The target was a DUF4252 domain-containing protein from Flavobacterium, or possibly one domain of it: MKTLFSIVVSFLFLAAQELPDVRERYHSASKTKQNAEQFYQLVAKYNGDNKTVLAYKGAGISLKSKFEPDRKLKRDFFIEGVKLVENAVKKEPNNVEIRLIRLSIQENTPKLLKYKANIDEDKKVIVTAYEKQSGDLKEIIQRYVKQSKVFTDKEKQLILK

The starting design was an 87-residue minibinder: MSEEEIEELIDEAKEMIMALMFIIDKLEKILKEKGGEISEGEREAIRAIIKALDELTIELKEILRRLLRQLSRRGKNHSYSFFFFWL

Predicted complex (target, then binder):
């Protein structure tokens, strides 16, 4: 019996495959122009309902600005990507992974772009909810926190035990 | 130089490069929108300033690359290569 159950299971499986690949590629996406382009290609065509994947898409678009030599396009890519991330935060404000994505952009954005206002807010959400997260997400949070300059030593101890 | 001093210089270079890009954008906007309202001598002075700022931006980006290589030799480049969105 081909059933609604089989269709639902297939859909959940496809969604799970996209997210693990996106998470893994995001780790090194800014490292080279090639990595950034590969990450963008992975996320660029995504138009589904998973707000976490949409946040990664926004981050990928914003990351294109790093390697864009034209100053107008550089600004346009950053603004476009940030809009997607902000929408994902608005839709799922308690989603720790989306908050981590925004924090990673804001921490690594020059002060003159005036996109650093939510660092403390996002840190609080991440730290408060850390222990309830899946093992995979905990590892992603730990990996970022190890190299972050915005988490205090006390917050790092709570997360990196 | 200590690793903390290198990291501070990297952060300062990033902010300086961003400030230069904003200044260049403003000067280019003046030429585009108000170029007919100023003399040719003034237009040439603005173009010369833009050129000098572009050259300074190139030199600062080279300094930034050298500083990033110093951190890489110490195994510290992950924070700056992993999430460095603008430069």
């Amino acid at each position: 019996m081909k059933t609604l159950f089989s269709i639902v299971v297939s859909f959940l499986f496809l969604a799970a495959q996209e997210l693990p690949d996106v998470r893994e590629r995001y780790h090194s996406a800014s490292k080279t122009k090639q990595n950034a382009e590969q990450f963008y290609q992975l996320v660029a065509k995504y138009n589904g309902d998973n707000k976490t994947v949409l946040a990664y898409k926004g981050a990928g678009i914003s990351l294109k600005s790093k390697f864009e030599p034209d100053r107008k396009l550089k600004r346009d890519f950053f603004i476009e990507g940030v809009k997607l991330v902000e929408n994902a935060v608005k839709k799922e404000p308690n989603n720790v992974e989306i908050r981590l994505i925004r924090l990673s952009i804001q921490e690594n954005t020059p002060k003159l772009l005036k996109y650093k206002a939510n660092i403390d807010e996002d840190k609080k959400v991440i730290v408060t909810a850390y222990e309830k997260q899946s093992g995979d997400l905990k590892e992603i949070i730990q990996r970022y926190v190890k190299q972050s300059k915005v988490f205090t030593d006390k917050e790092k101890q709570l997360i990196l035990k | 130089m200590s690793e903390e001093e290198i990291e501070e210089l990297i952060d300062e270079a990033k902010e300086m490069i961003m400030a230069l890009m904003f200044i260049i954008d403003k000067l280019e906007k003046i030429l585009k929108e108000k170029g007919g309202e100023i003399s040719e001598g003034e237009r040439e002075a603005i173009r010369a300033i833009i050129k000098a700022l572009d050259e300074l931006t190139i030199e600062l980006k080279e300094i930034l690359r050298r500083l990033l290589r110093q951190l890489s030799r110490r195994g510290k480049n992950h924070s700056y290569s992993f999430f460095f969105f603008w430069l």

The site was rich in positive charge. The binder's first helix lay against the target's Pro110, Lys111, Leu112 and Leu113, and acidic residues from its first and second helices paired with target Arg71. Its third helix ended near target Ser30 and Lys31, and an aromatic tail ran on toward target Ile105 and Phe78.

Every structure and outcome here was computed, and nothing was measured. Each design was made from the best one so far, the incumbent, and compared with it.

The first design swapped Glu7 to Phe and Glu15 to Ala. Glu7 had grazed target Lys149, while Glu15 had rested on target Pro110 and Lys111, hydrogen-bonding to the latter's backbone. Predicted affinity was lower, and both swaps were dropped. The binder could not be placed reliably. Alanine's side chain cannot make that hydrogen bond, although either swap could have been responsible.

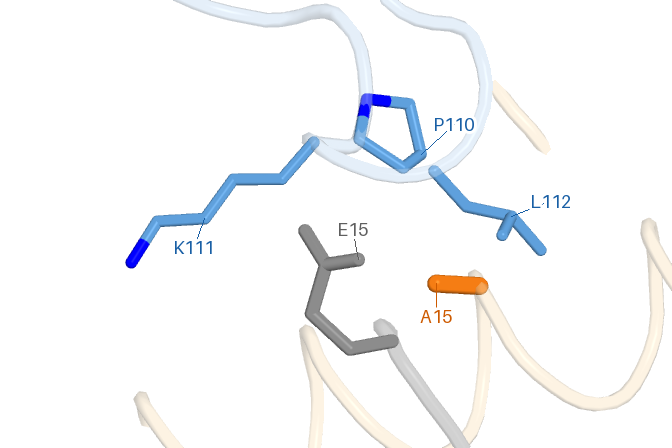
Glu15 to Ala, with the old side chain in gray, the new one in orange, and target Pro110, Lys111 and Leu112 in blue. Dashes in these pictures mark polar contacts in a single prediction; the description keeps to bonds found in a majority of the models.

Next came Asp25 to Leu and Ser81 to Glu. Asp25 had formed a salt bridge with target Arg71, and Ser81 had bonded through its backbone to target Ser30 and Lys31. This was expected to be a stronger binder and became the incumbent. Leu25 packed against Arg71, whose hydrocarbon stem may suit leucine, while Glu81 only brushed Ser30. Binder Asp11 lost its salt bridge to target Lys149, and binder Phe85 its bonds to target Ser65 and Lys66, so the contacts did not readily explain the gain.

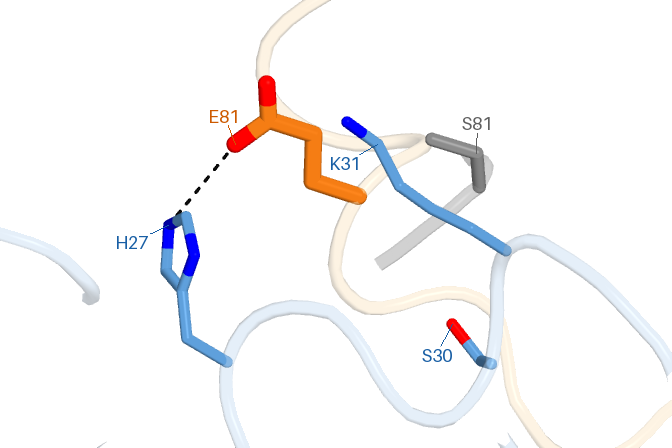
Ser81 to Glu, beside target His27, Ser30 and Lys31.

Met18 to Val changed a residue seated on target Pro110, Leu112 and Leu113. The swap was predicted to be advantageous and was kept. Valine reached the same partners, perhaps because a short, branched side chain could cover this nonpolar patch while giving up less freedom than methionine.

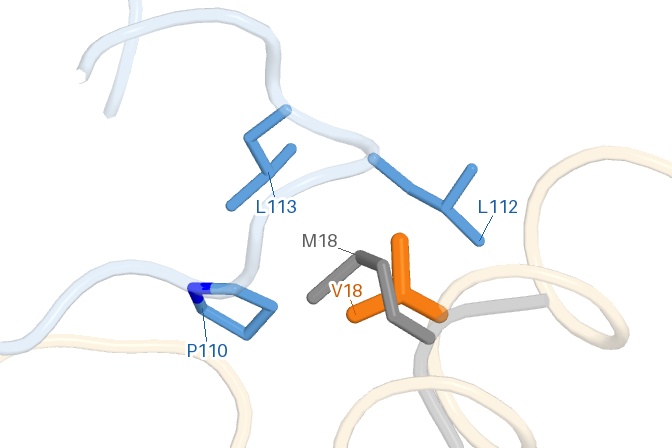
Met18 to Val, with target Pro110, Leu112 and Leu113.

Glu15 to Arg was paired with Leu87 to Val. Glu15 by now bonded to the backbone of target Lys111 and Leu112, while Leu87 skimmed target Lys66. The design was far less likely to bind, by the model, and was discarded. No dependable pose emerged. Arginine cannot replace glutamate as a hydrogen-bond acceptor, a plausible but unisolated cause.

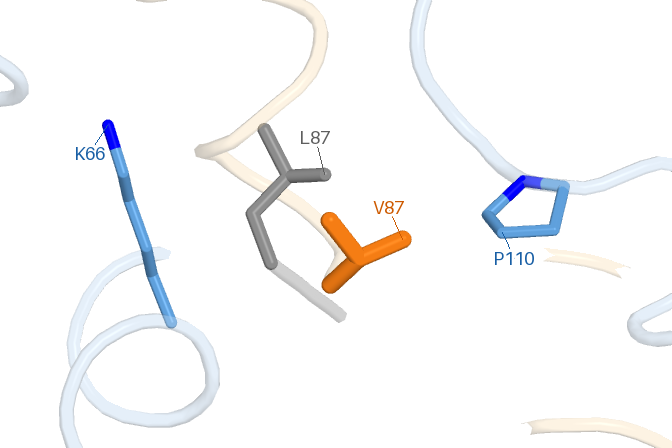
Leu87 to Val, near target Lys66 and Pro110.

Phe85 to Ile altered a tail residue that lay against target Ser62 and Ile105 and shared a backbone hydrogen bond with target Asn108. Predicted affinity hardly moved, so the incumbent stayed. Isoleucine leaned on target Lys66 instead, apparently an even trade.

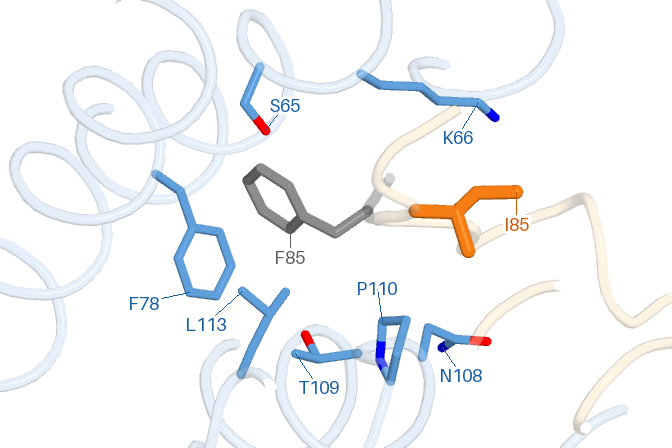
Phe85 to Ile, with target residues including Lys66, Phe78 and Asn108.

Another design combined Tyr80 to Val with Phe82 to Asn. Tyr80 had scarcely reached target Gln147, whereas Phe82 had packed against target Tyr26, His27 and Tyr144 and bonded through its backbone to target Asn108. The pair was predicted to be tolerated, without a gain, and was not kept. Val80 had no lasting contact, Asn82 grazed target Ser30, and binder Phe85 lost its bond to Asn108. That arrangement of the tail therefore seemed dispensable.

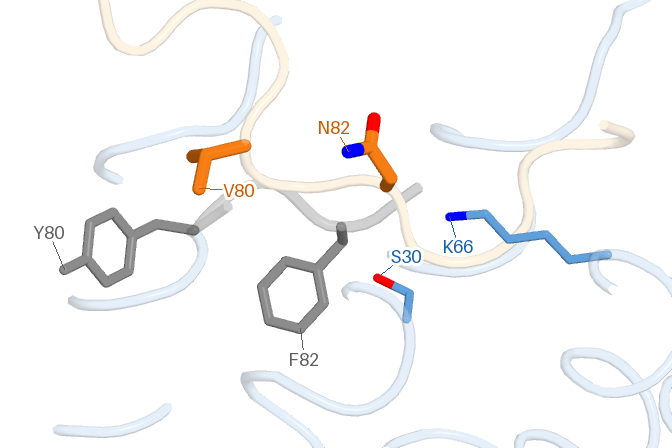
Phe82 to Asn and Tyr80 to Val near target Ser30 and Lys66, with the old binder laid onto the new pose.

Glu28 to Lys and Ser79 to Leu followed. Glu28 had lightly touched target Arg71, and Ser79 had no regular partner. A much weaker binder was expected, and the incumbent stood. The pose was uncertain. A lysine near Arg71 may have been repelled, but the leucine could not be ruled out.

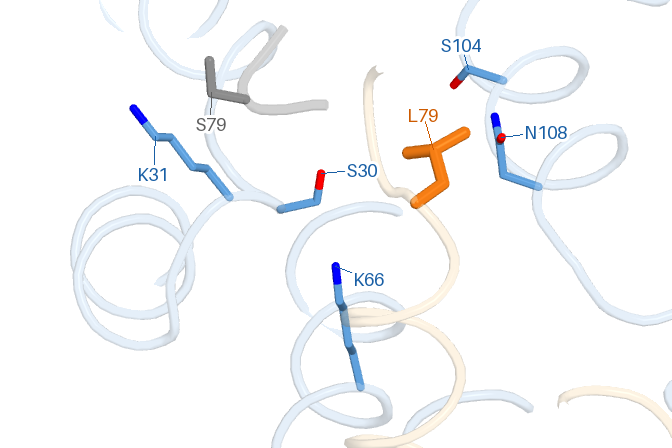
Ser79 to Leu, laid onto the earlier design's pose, with target residues including Ser30, Lys31 and Asn108.

Lys14 to Glu reversed a charge at the fringe of target Pro110. Predicted affinity was about the same, and the swap was left behind. Glu14 settled against Pro110 and binder Phe83 against target Ile105, while binder Phe85 lost its bond to target Asn108. These changes may have cancelled out.

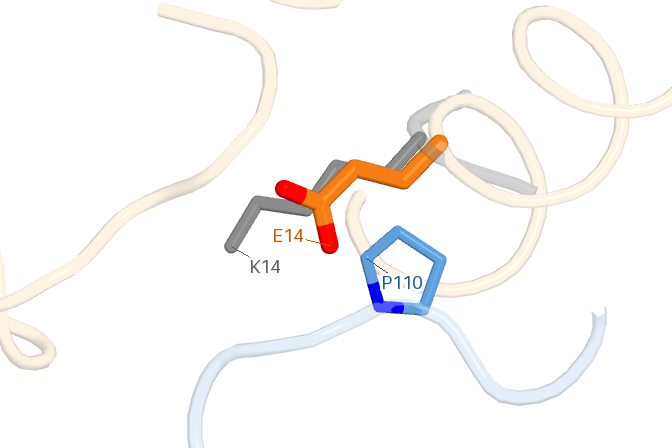
Lys14 to Glu, beside target Pro110.

Tyr80 to Leu and Glu81 to Asn changed residues with only glancing contacts, the former with target Gln147 and the latter with target His27 and Ser30. The design was about as likely to bind, by the model, and was not adopted. Leu80 found no stable partner, Asn81's backbone bonded to Ser30, and binder Phe82 reached Gln147. Possibly offsetting this, binder Lys32 approached the like-charged target Lys72, and binder Phe85 lost its bond to target Asn108.

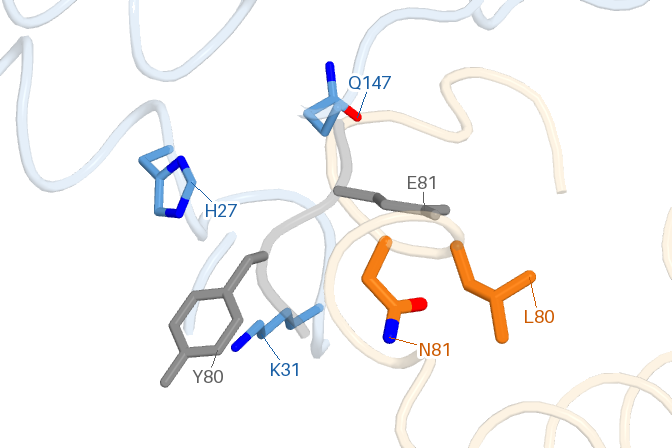
Glu81 to Asn and Tyr80 to Leu, with target His27, Lys31 and Gln147.

Glu15 to Lys came with Phe82 to Tyr. Glu15 had held the backbone of target Lys111 and Leu112, and Phe82 had sat among target Tyr26, His27 and Tyr144. The swaps were expected to reduce affinity sharply and were dropped. With no trustworthy pose, the cause was uncertain, but a positive side chain had again displaced the acceptor at position 15.

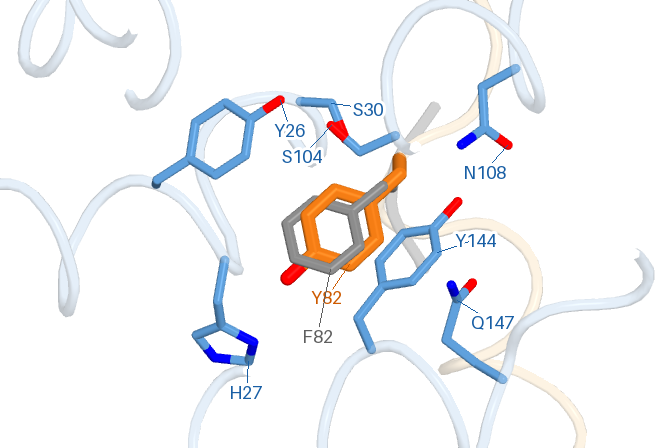
Phe82 to Tyr, with target residues including Tyr26, His27 and Tyr144.

Glu7 to Lys and Leu87 to Ile were tried together. Glu7 had been salt-bridged to target Lys149, and Leu87 had just reached target Lys66. Predicted affinity was essentially unchanged, and the incumbent remained. Each new residue only brushed the old one's partner, suggesting that this salt bridge contributed little.

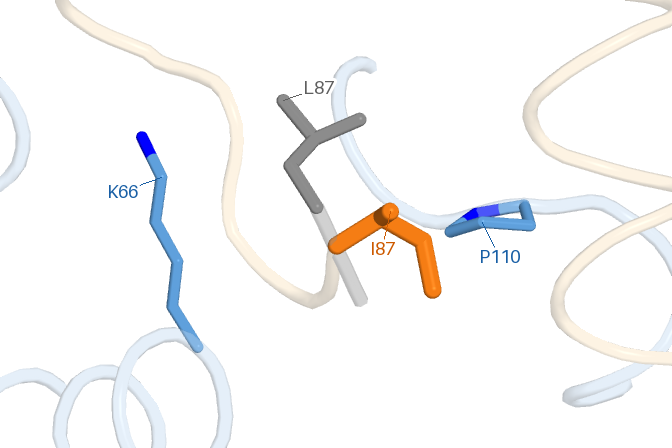
Leu87 to Ile, near target Lys66 and Pro110.

The next design swapped Phe83 to Lys and Trp86 to Phe. Phe83's backbone had bonded to target Ser30, and Trp86 had nestled among target Lys74, Phe78, Pro110 and Leu113. Together they were expected to enhance affinity, and both were carried forward. Lys83 kept the bond and lay along target Asn108, Tyr144 and Gln147. Phe86 contacted target Ser65, Lys74, Phe78 and Leu113, its backbone bonding to Lys74. Binder Phe85 now packed against Asn108 and binder Leu87 against Pro110, though binder Val18 left Leu113. The tail may have fitted more closely overall.

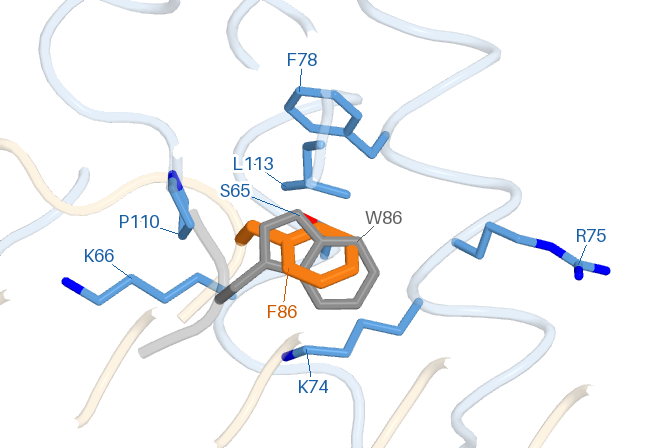
Trp86 to Phe, with target residues including Lys74, Phe78 and Leu113.

Glu15 to Ser was combined with Tyr80 to Met. Glu15 still bonded to the backbone of target Lys111 and Leu112, while Tyr80 grazed target Lys149. The pair was predicted to be severely damaging and was set aside. Ser15 hardly reached those partners and Met80 had none, although binder Leu25 gained contact with target Lys72. Serine was probably too short to make the hydrogen bonds.

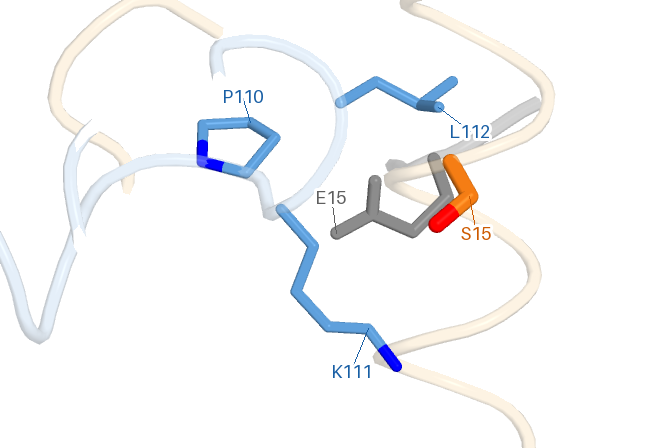
Glu15 to Ser, with target Pro110, Lys111 and Leu112.

Phe86 to His changed the ring lying against target Ser65, Lys74, Phe78 and Leu113. Predicted affinity fell, so phenylalanine stayed. Histidine shifted toward target Ser62 and Ile105, hydrogen-bonding with target Ser62, Ser65 and Lys66. Binder Val18 and Glu81 gained packing, but binder Phe22, Phe84 and Phe85 lost some, and binder Lys61 neared target Lys74. The new hydrogen bonds apparently did not repay the loss of a well-seated nonpolar ring.

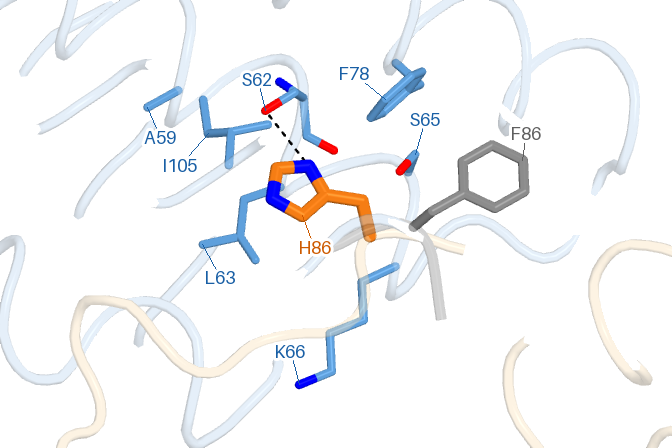
Phe86 to His, with target residues including Ser62, Phe78 and Ile105.

Phe82 to Asn returned, now with Phe84 to Ser. Phe82 had rested on target Lys31 and bonded through its backbone to target Ser30, while Phe84 had rested on target Lys66. This design was more likely to bind, by the model, and took over as incumbent. Both new residues bonded through their backbones to Lys66, and Asn82 retained Ser30, although binder Lys83 and Leu87 shed some contacts. Small polar residues may suit this lysine-lined edge, but neither swap was tested alone.

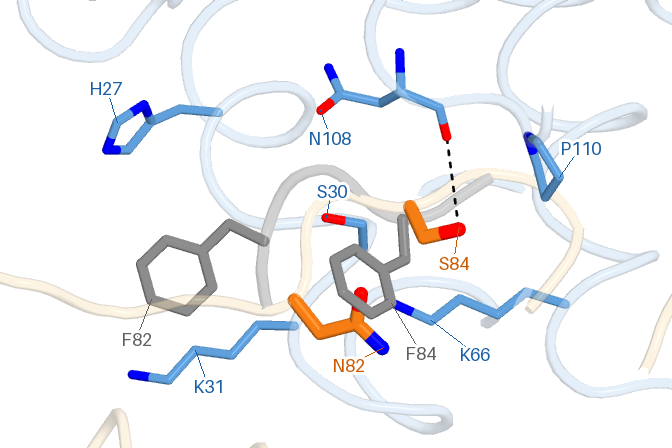
Phe82 to Asn and Phe84 to Ser, with target residues including Ser30, Lys31 and Lys66.

Lys29 to Asp, Glu42 to Thr and Phe85 to Ile arrived together. Only Phe85 had consistently touched the target, at Tyr26, Ser62, Leu63 and Ile105, with a backbone bond to Asn108. Predicted affinity was higher, and all three were kept. Asp29 formed a salt bridge with target Lys72, and Thr42 stayed out of the interface. Ile85 kept the backbone bond and packed among target Leu63, Phe78, Ile105, Asn108 and Thr109, while binder Lys83 regained a bond to target Ser30. Charge pairing or packing could have helped. Isoleucine alone had been neutral earlier, but in a different tail.

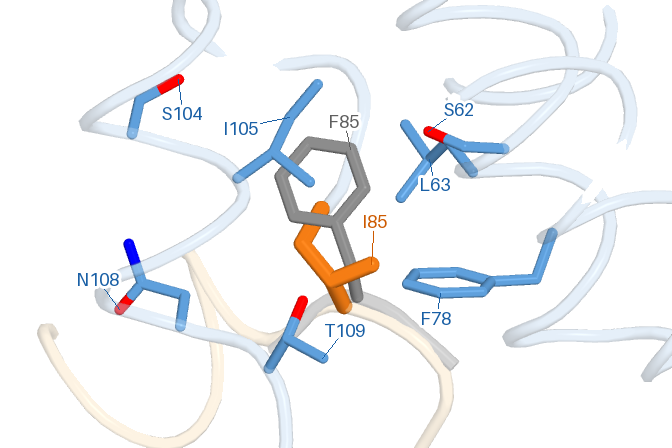
Phe85 to Ile, with target residues including Leu63, Phe78 and Ile105.

Glu15 to Asn and Glu28 to Asp shortened the side chains that engaged, respectively, the backbone of target Lys111 and Leu112 and the charge of target Arg71. This was expected to be a weaker binder, and the incumbent held. Asn15 preserved the hydrogen bonds but packed on Leu112 instead of target Pro110 and Lys111, while Asp28 lost the salt bridge. Binder Lys14 and Leu87 reached Pro110, and binder Glu81 and Asn82 lost contacts. Shorter reach or the missing charge at position 15 may have been the cost.

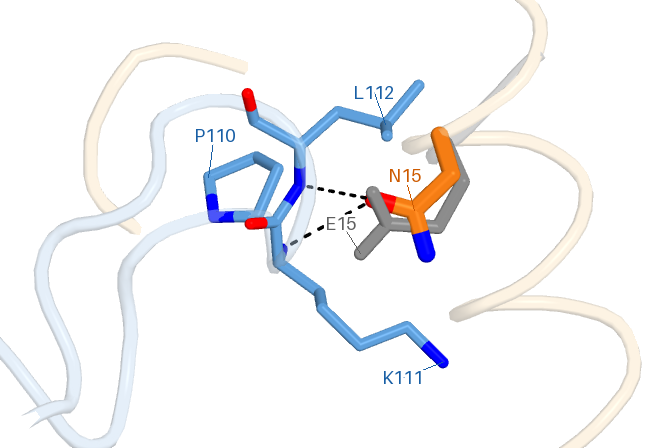
Glu15 to Asn, with target Pro110, Lys111 and Leu112.

The best design overall was thus the one that introduced Asp29, Thr42 and Ile85, having inherited Val18, Leu25, Glu81, Asn82, Lys83, Ser84 and Phe86. Its interface was confidently modelled, and it was expected to be a far stronger binder than the start.

Its sequence was: MSEEEIEELIDEAKEMIVALMFIILKLEDILKEKGGEISEGTREAIRAIIKALDELTIELKEILRRLLRQLSRRGKNHSYENKSIFL

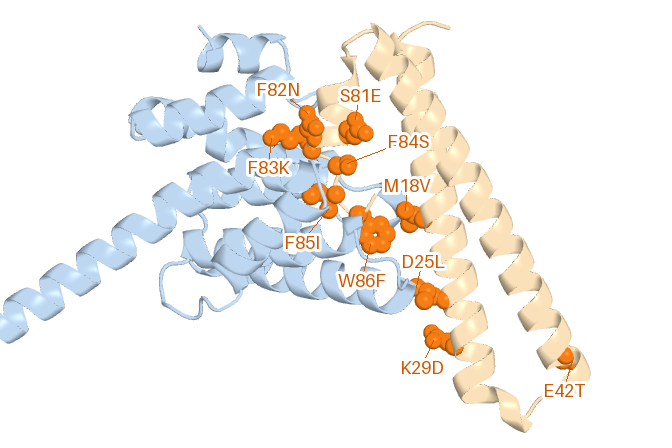
The final complex, with the target in pale blue, the binder in pale orange, and side chains that differ from the start as orange spheres.

Against this target, the predictions favored glutamate at binder position 15, hydrogen-bonded to the backbone of target Lys111 and Leu112. Every design that replaced it fared worse, though each carried a second swap. They also favored a compact nonpolar residue at position 18, against target Pro110, Leu112 and Leu113. Around target Arg71 and Lys72, the preferred binder combined nonpolar packing from Met21, Ile24 and Leu25 with acids at positions 28, 29 and 54.

In the tail, the predictions favored polar residues at positions 82 to 84, bonding to target Ser30 and Lys66, followed by nonpolar Ile85 and Phe86 against target Phe78. Binder positions 7, 14, 80 and 87 appeared more forgiving. The predictions argued against histidine at 86 and, less directly, against a short or positive side chain at 15 or 28.